# Fitting a nanobody to a YgjP-like metallopeptidase domain

How can a binder grip a surface that mixes oily side chains with charges of both signs? This largely helical site on a YgjP-like metallopeptidase domain-containing protein sets leucines and a phenylalanine among lysines, glutamates and an arginine, and covering a charge without supplying a partner costs energy.

Target: MVRRKDFKSEVYQLAKEIGVKVMEIHMRKMRNKWASCSSRGRLTFDPAILRMPDRKRYEIVLHELLHLRYPNDGRMFKTRLSTYLEKALSGGASDKR

Starting nanobody: EVQLVESGGGLVQPGGSLRLSCTTSTSLSNILLVGWYRQAPGKQRELVASIFLSGRTEYADSMKGRFTISRDNARNTVFLEMNNLTTEDTAVYYCNAFVYRYGPGENDYWGQGTQVTVSS

Co-folded model of the target and the binder:
């Protein structure tokens, strides 16, 4: 289980790596989705994300962040997502216990 | 829903080799990463190897050098080549697919497993 402050730090770090700006991060229960993003860079996440496995949590966060820069869900988007996911999983797993 | 079918398991002597296959019901281009896991009796399931959509691979430290993960995108198949097998490699081997999905629903799919038995 991930603490809220650690989750928010993780989102900002991933945003920095991708090169996108996040203005605010909010946590609230959502219907039929795990996350949303406003045009002004306000991200909202369902708190359930804090109890998800790392790779699911990373996938949701990276998906929202990448859409700030790459609006299409095509083949290139999936490839970029997988590349950033690999880095996130490797950085978290390989250097820490 | 995505289905995974493992094959290629069986009985092999120590020092032998096997190639496992995992065929997916969806294009591999829809799968962010595929992992091979194994579970020996009385032990926890452990990651053996992964291949990402980019084609990059990762291996558990104990498997490095003996096992190779690869794929054939045209056949929607991921392989695990296992060499220099020992009795400690005896386990059920499972394929896992982490599928690209935006929104609610299942991302993780597992095959039924294929038994590998290394016995003299």
């Amino acid at each position: 289980m991930v603490r809220r402050k650690d989750f928010k730090s993780e989102v900002y770090q991933l945003a920095k790596e991708i090169g996108v700006k996040v203005m605010e991060i909010h946590m609230r229960k959502m219907r039929n989705k795990w996350a949303s993003c406003s045009s002004r860079g306000r991200l909202t996440f369902d708190p359930a994300i804090l109890r998800m496995p790392d790779r699911k949590r990373y996938e949701i966060v990276l998906h929202e962040l990448l859409h700030l820069r790459y609006p299409n869900d095509g083949r290139m988007f999936k490839t970029r997502l997988s590349t950033y996911l690999e880095k996130a999983l490797s950085g978290g797993a390989s250097d820490k216990r | 829903e995505v289905q995974l079918v493992e094959s290629g398991g069986g009985l092999v002597q120590p020092g032998g080799s096997l190639r496992l296959s995992c065929t997916t019901s969806t294009s591999l281009s829809n799968i962010l990463l595929v992992g091979w896991y194994r579970q020996a009796p009385g032990k926890q399931r452990e990651l053996v190897a992964s291949i990402f959509l980019s084609g990059r691979t990762e291996y558990a430290d104990s498997m490095k050098g003996r096992f190779t993960i690869s794929r054939d995108n045209a056949r929607n198949t991921v392989f695990l080549e296992m060499n220099n097998l020992t009795t400690e490699d005896t386990a059920v081997y499972y394929c896992n697919a982490f599928v690209y999905r935006y929104g609610p629903g299942e991302n993780d799919y597992w095959g039924q497993g294929t038994q590998v038995t290394v016995s003299s």

All structures and binding effects here are computed, and however plausible, none has been measured. Numbering is sequential along each chain and follows no antibody scheme. Each mutant is built from and compared with the reference, the best design so far. Mutated residues belong to the binder, mostly to its CDR loops, and the partners they touch belong to the target.

## 1. Leu32→Lys + Phe98→Trp + Pro104→Gln

Leu32 in CDR1 lies against target Leu81, Ser82 and Leu85. In CDR3, Phe98 covers Arg55, Lys56, Glu59 and Leu85, while Pro104 meets Asn32 and Lys33. What follows from changing all three?

Predicted affinity falls sharply, and no reliable pose emerges. Lysine may bring an unpaired charge among the leucines, and tryptophan may crowd its neighbors.

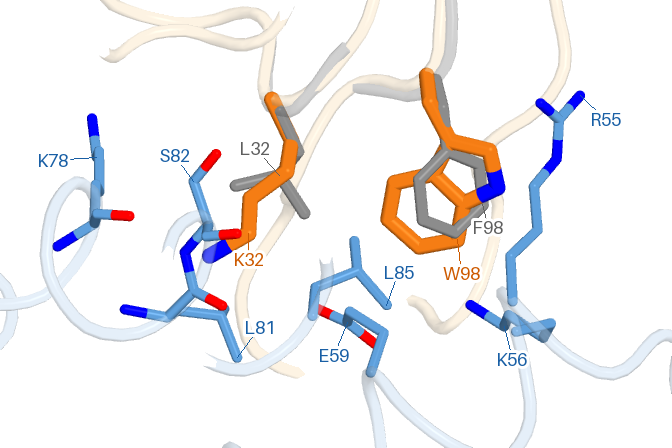
Leu32→Lys and Phe98→Trp are overlaid on the reference pose near target Arg55, Leu81 and Leu85, with old side chains gray, new ones orange and target residues blue. Dashes in these pictures mark polar contacts in a single prediction; only those that persist from model to model count as bonds in the text.

## 2. Phe52→Leu + Glu58→Met + Tyr100→Ser

In CDR2, Phe52 rests on target Glu86, and Glu58 sits near that same acid while hydrogen-bonding to Ser90. Tyr100 in CDR3 contacts His63, Phe77, Lys78 and Leu81. How does this mutant compare?

It is predicted to weaken binding greatly, with no dependable placement. Losing two aromatic rings probably sacrifices much packing.

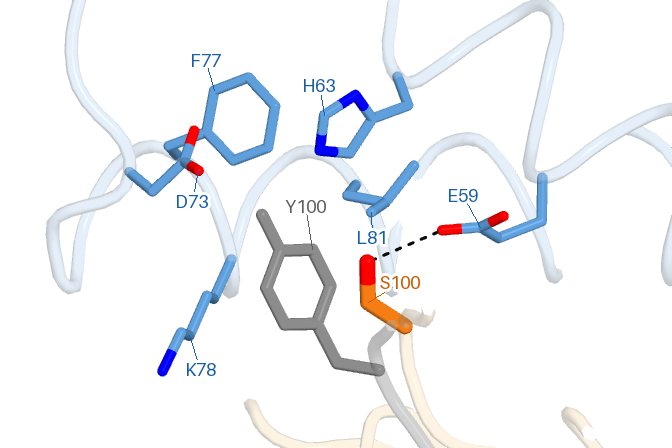
Tyr100→Ser is shown with target His63, Phe77, Lys78 and Leu81.

## 3. Ser29→Ala + Glu58→Phe + Phe98→Leu

Ser29 in CDR1 grazes target Lys78, Glu58 lies near Glu86, and Phe98 spans Arg55, Lys56, Glu59 and Leu85. Which way does affinity move?

The mutant is predicted to improve binding and becomes the reference. Ala29 makes a backbone hydrogen bond to Lys78, Phe58 has no lasting partner, and Leu98 keeps only Glu59. Binder Glu106, Asp108 and Trp110 gain contacts with Lys56 or Arg55, although Leu32 loses Leu85 and Tyr100 its hydrogen bond to His63. Relieved repulsion at 58 and room for CDR3 to settle are both plausible causes.

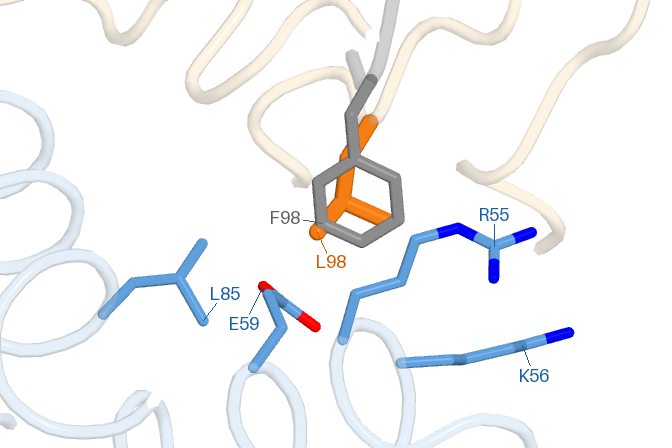
Phe98→Leu is shown with target Arg55, Lys56, Glu59 and Leu85.

## 4. Asn96→Lys + Leu98→Thr + Arg101→Thr

In CDR3, Asn96 hydrogen-bonds to target Arg55, Leu98 touches Glu59, and Arg101 forms a salt bridge with Glu59 while leaning on His63. What does this exchange do?

Predicted affinity drops steeply, and the pose becomes uncertain. Lys96 would face another positive charge, and threonine cannot replace the salt bridge.

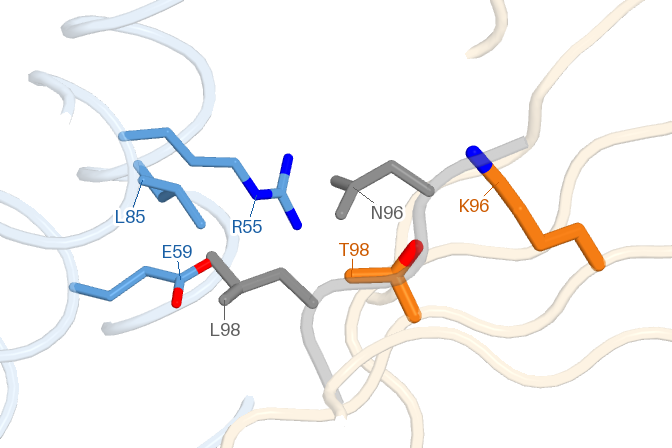
Leu98→Thr and Asn96→Lys appear with target Arg55, Glu59 and Leu85.

## 5. Asn30→Glu + Phe52→Leu + Asp108→Trp

Asn30 in CDR1 hydrogen-bonds to target Lys78, Phe52 now covers Leu85, Glu86 and Leu89, and Asp108 in CDR3 pairs with Arg55. What is the net effect?

The combination is predicted to diminish binding severely, leaving no clear pose. Any attraction between Glu30 and Lys78 may be outweighed by the missing ring and salt bridge.

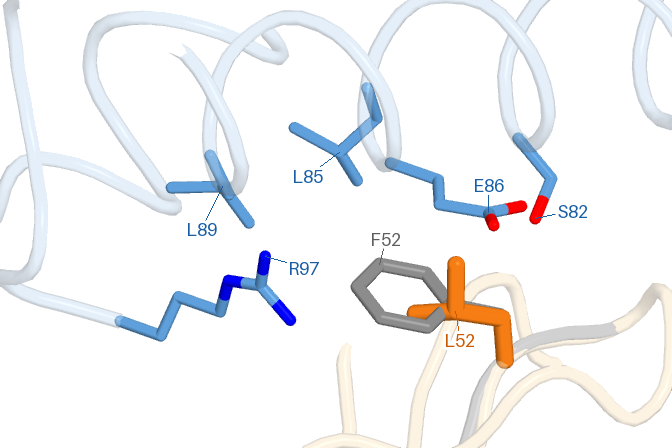
Phe52→Leu is overlaid on the reference pose near target Leu85, Glu86 and Leu89.

## 6. Leu53→His + Asn96→Trp + Tyr102→Glu

Leu53 in CDR2 sits against target Lys78 and Ser82, Asn96 bonds to Arg55, and Tyr102 in CDR3 now lacks a stable partner. How does the mutant fare?

It is predicted to impair binding badly, and its position is unresolved. Tryptophan may be too bulky for asparagine's polar spot, though the other mutations could contribute.

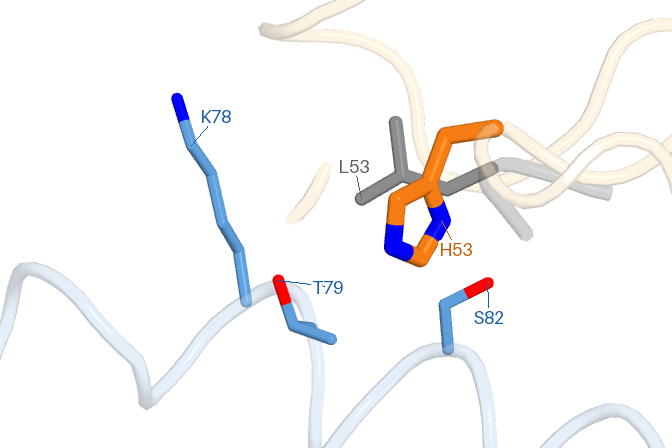
Leu53→His is overlaid on the reference pose near target Lys78, Thr79 and Ser82.

## 7. Phe52→His + Asn96→Gln + Asp108→Asn

Phe52 covers target Leu85, Glu86 and Leu89, while Asn96 and Asp108 both engage Arg55. What comes of swapping each for a similar shape?

Predicted affinity plunges, with no trustworthy pose. Similar shapes can hide different chemistry: histidine is more polar, glutamine is longer, and asparagine lacks the charge that presumably helps hold Arg55.

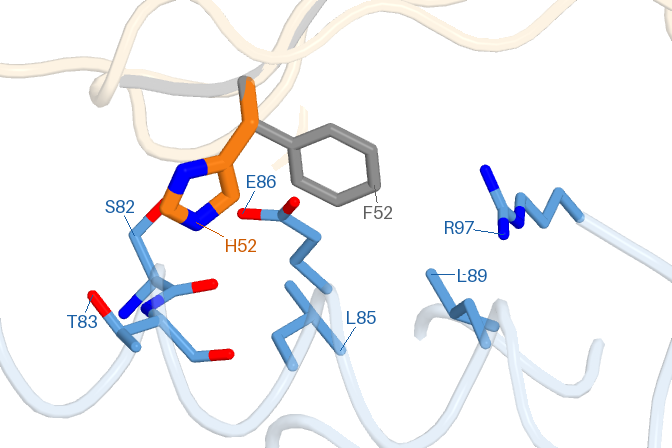
Phe52→His is overlaid on the reference pose near target Leu85, Glu86 and Leu89.

## 8. Arg101→Asn + Glu106→Arg + Asp108→Glu

These CDR3 residues form salt bridges with target Glu59, Lys56 and Arg55, respectively. What happens when the charges are rearranged?

The change is predicted to weaken binding. Glu108 still pairs with Arg55, but Asn101 only brushes Glu59 and Arg106 finds no steady partner. At target Arg55, binder Tyr37 gains a hydrogen bond and Trp110 loses contact. The two broken salt bridges are the likeliest cost.

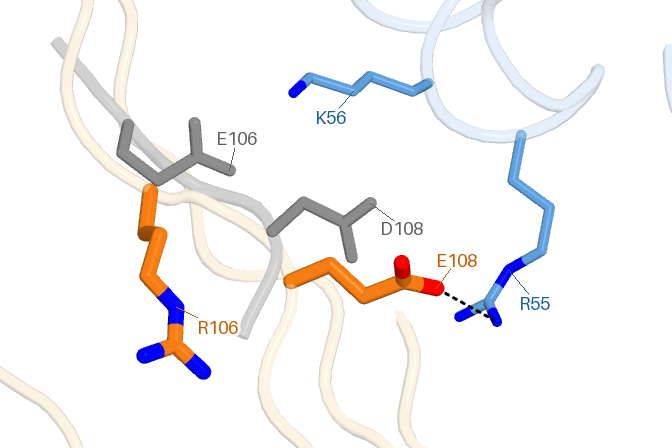
Asp108→Glu and Glu106→Arg appear with target Arg55 and Lys56.

## 9. Leu32→Phe + Leu98→Arg + Arg101→Tyr

Leu32 touches target Glu59, Leu81 and Ser82, and both Leu98 and Arg101 meet Glu59. What do these replacements bring?

They are predicted to impair binding heavily, and no convincing complex forms. Arg98 could reach Glu59 but would also approach Arg55 and Lys56, while Phe32 may overfill its space.

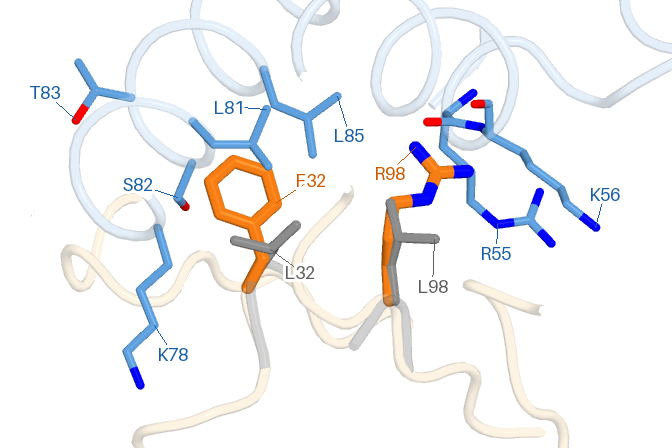
Leu32→Phe and Leu98→Arg are overlaid on the reference pose near target Arg55, Lys56, Leu81 and Leu85.

## 10. Ala29→Glu + Asn30→Glu + Tyr100→Asn

Ala29 and Asn30 hydrogen-bond to target Lys78, which Tyr100 contacts along with His63, Phe77 and Leu81. How does binding respond?

Predicted affinity falls a long way, and the placement is unreliable. Two acids near one lysine probably cannot repay the loss of tyrosine's broad face.

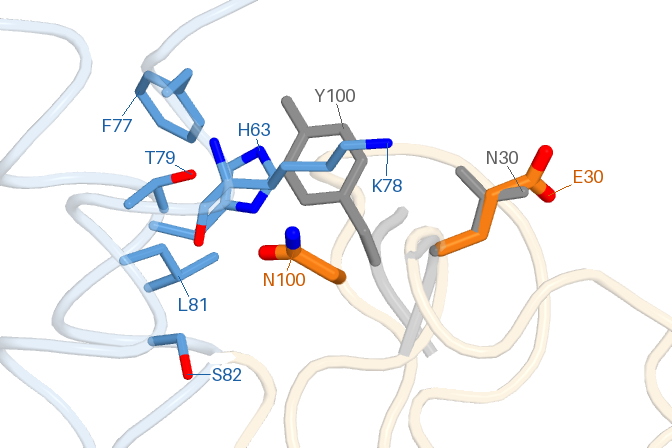
Tyr100→Asn and Asn30→Glu are overlaid on the reference pose near target Phe77, Lys78 and Leu81.

## 11. Leu32→Gln + Leu53→Ser + Asn96→Ile

Both leucines flank target Ser82 and bond to it through their backbones, while Asn96 holds Arg55. What results from exchanging oily and polar character?

The mutant is predicted to diminish binding greatly, without a settled pose. It likely loses nonpolar packing, and isoleucine's side chain cannot hydrogen-bond.

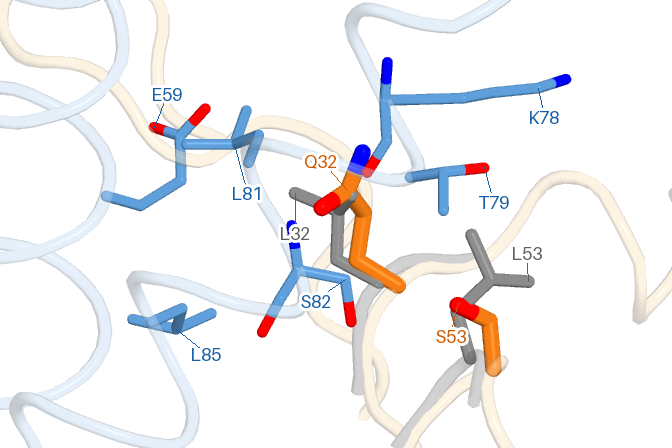
Leu32→Gln and Leu53→Ser are overlaid on the reference pose near target Lys78, Leu81 and Ser82.

## 12. Ser54→Gly + Tyr102→Ile + Gly105→Asn

Ser54 in CDR2 skims target Ser82 and Glu86. In CDR3, Tyr102 has no regular partner and Gly105 grazes Asn32. What do mutations at these margins do?

Predicted affinity falls drastically, and no pose is credible. The contacts do not explain this, though adding and removing glycine may alter loop shape.

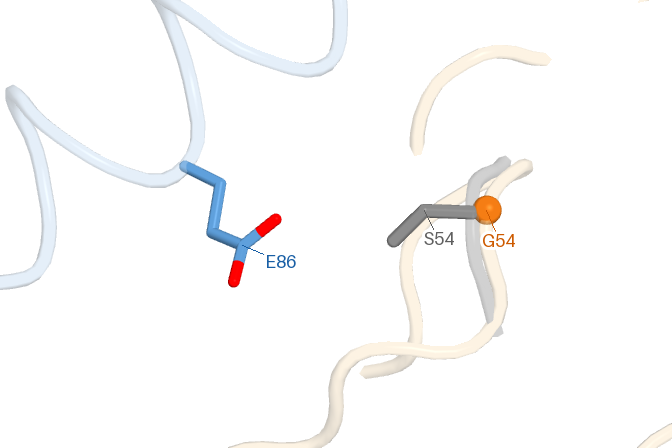
Ser54→Gly is overlaid on the reference pose near target Glu86.

## 13. Phe58→Ile + Leu98→Phe + Arg101→His

Phe58 makes no lasting contact, Leu98 touches target Glu59, and Arg101 pairs with that acid. Where does this mutant land?

It is predicted to weaken binding substantially. Phe98 regains its original partners, Ile58 brushes Ser90, and binder Ser54, Tyr100 and Tyr102 add hydrogen bonds. However, His101 scarcely reaches Glu59, and the contacts that Glu106, Asp108 and Trp110 gained in mutant 3 disappear. The lost salt bridges at 101 and 106 seem to outweigh the extra packing.

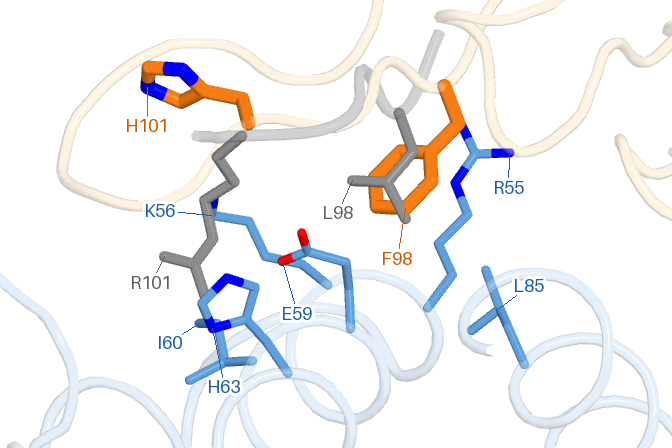
Leu98→Phe and Arg101→His appear with target Arg55, Lys56, Glu59 and His63.

## 14. Leu53→Tyr + Leu98→Ile + Tyr102→Phe

Leu53 lies on target Lys78 and Ser82, Leu98 meets only Glu59, and Tyr102 has no steady partner. What is the effect?

Predicted affinity rises, and this mutant becomes the reference. Tyr53 keeps both partners, minus the backbone hydrogen bond, and Phe102 remains unengaged. Ile98 reaches Arg55, Lys56 and Glu59. Binder Leu32 recovers Leu85 and Asn107 gains Glu59, while Trp110 leaves Arg55. Isoleucine may broaden packing without displacing the salt bridges, but its contribution is not isolated.

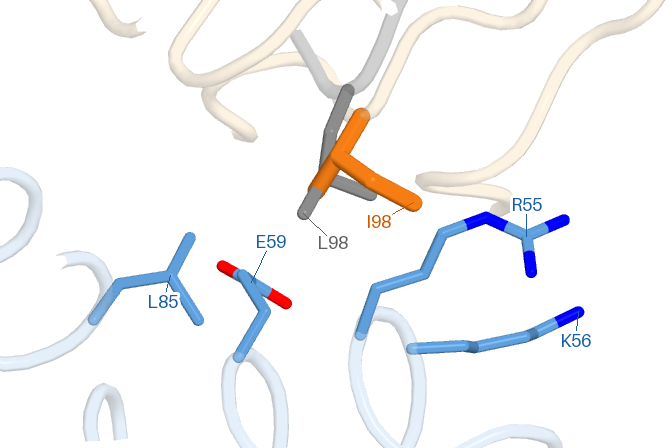
Leu98→Ile is shown with target Arg55, Lys56, Glu59 and Leu85.

## 15. Phe52→Met + Tyr100→Arg + Pro104→Gln

Phe52 rests on target Glu86 and Leu89, Tyr100 covers Phe77, Lys78 and Leu81, and Pro104 skims Asn32 and Lys33. How do flexible side chains compare?

They are predicted to impair binding severely. The binder shifts to a different pose, with Met52 on Ser82 and Thr83, Arg100 near the like-charged Lys87, and Gln104 unpartnered. The aromatic rings probably help fix the original orientation.

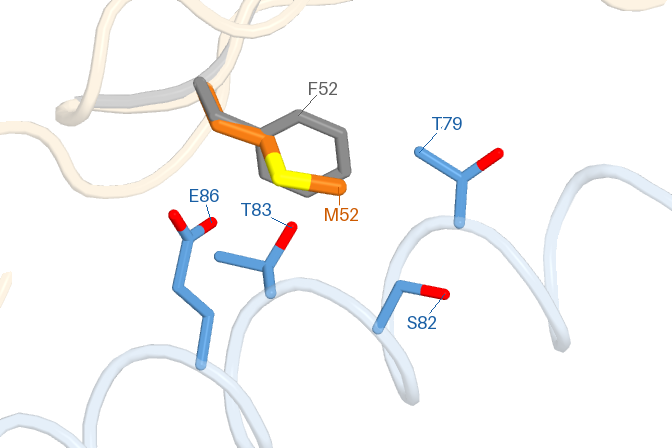
Phe52→Met appears near target Ser82, Thr83 and Glu86, with the reference overlaid on the mutant's pose.

## 16. Asn30→Glu + Ile98→Glu + Tyr100→Glu

Asn30 and Tyr100 both touch target Lys78, and Ile98 lies across Arg55, Lys56 and Glu59. What do three acids do here?

Predicted affinity falls steeply, and the pose is undetermined. Despite nearby positive charges, Glu98 would face Glu59, and Glu100 would sit against oily Phe77 and Leu81.

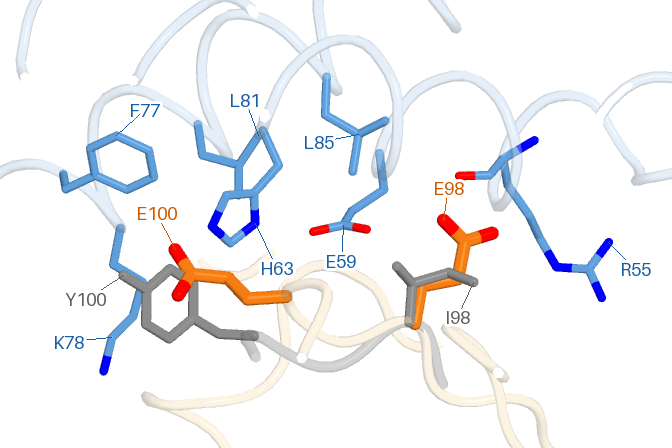
Ile98→Glu and Tyr100→Glu are overlaid on the reference pose near target Arg55, Glu59, Phe77 and Leu81.

## What this target wants

The best design is mutant 14, carrying Ser29→Ala + Leu53→Tyr + Glu58→Phe + Phe98→Ile + Tyr102→Phe. It is predicted to strengthen binding greatly over the start, with a confidently modelled interface.

Final nanobody: EVQLVESGGGLVQPGGSLRLSCTTSTSLANILLVGWYRQAPGKQRELVASIFYSGRTFYADSMKGRFTISRDNARNTVFLEMNNLTTEDTAVYYCNAIVYRFGPGENDYWGQGTQVTVSS

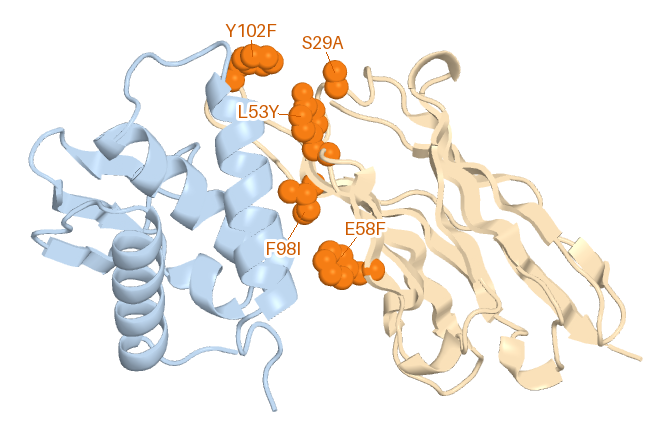
The final complex shows the target in pale blue and the binder in pale orange, with side chains that differ from the start as orange spheres.

Because mutations always come in threes, individual preferences remain inferences. The predictions favor nonpolar cover along the target's stretch from Phe77 to Leu89, supplied by binder Leu32 and aromatic rings at 52, 53 and 100. At 98 they favor a medium aliphatic side chain, with isoleucine in the best design.

They also favor matched polar partners: binder Arg101 for target Glu59, Glu106 for Lys56, Asp108 and Asn96 for Arg55, Asn30 for Lys78, and Arg56 for Glu86. The changes to avoid appear to be charges at 32, 98 or 100, removal of the rings at 52 or 100, an acid at 58 beside target Glu86, and extra bulk gained at the expense of the CDR3 salt bridges.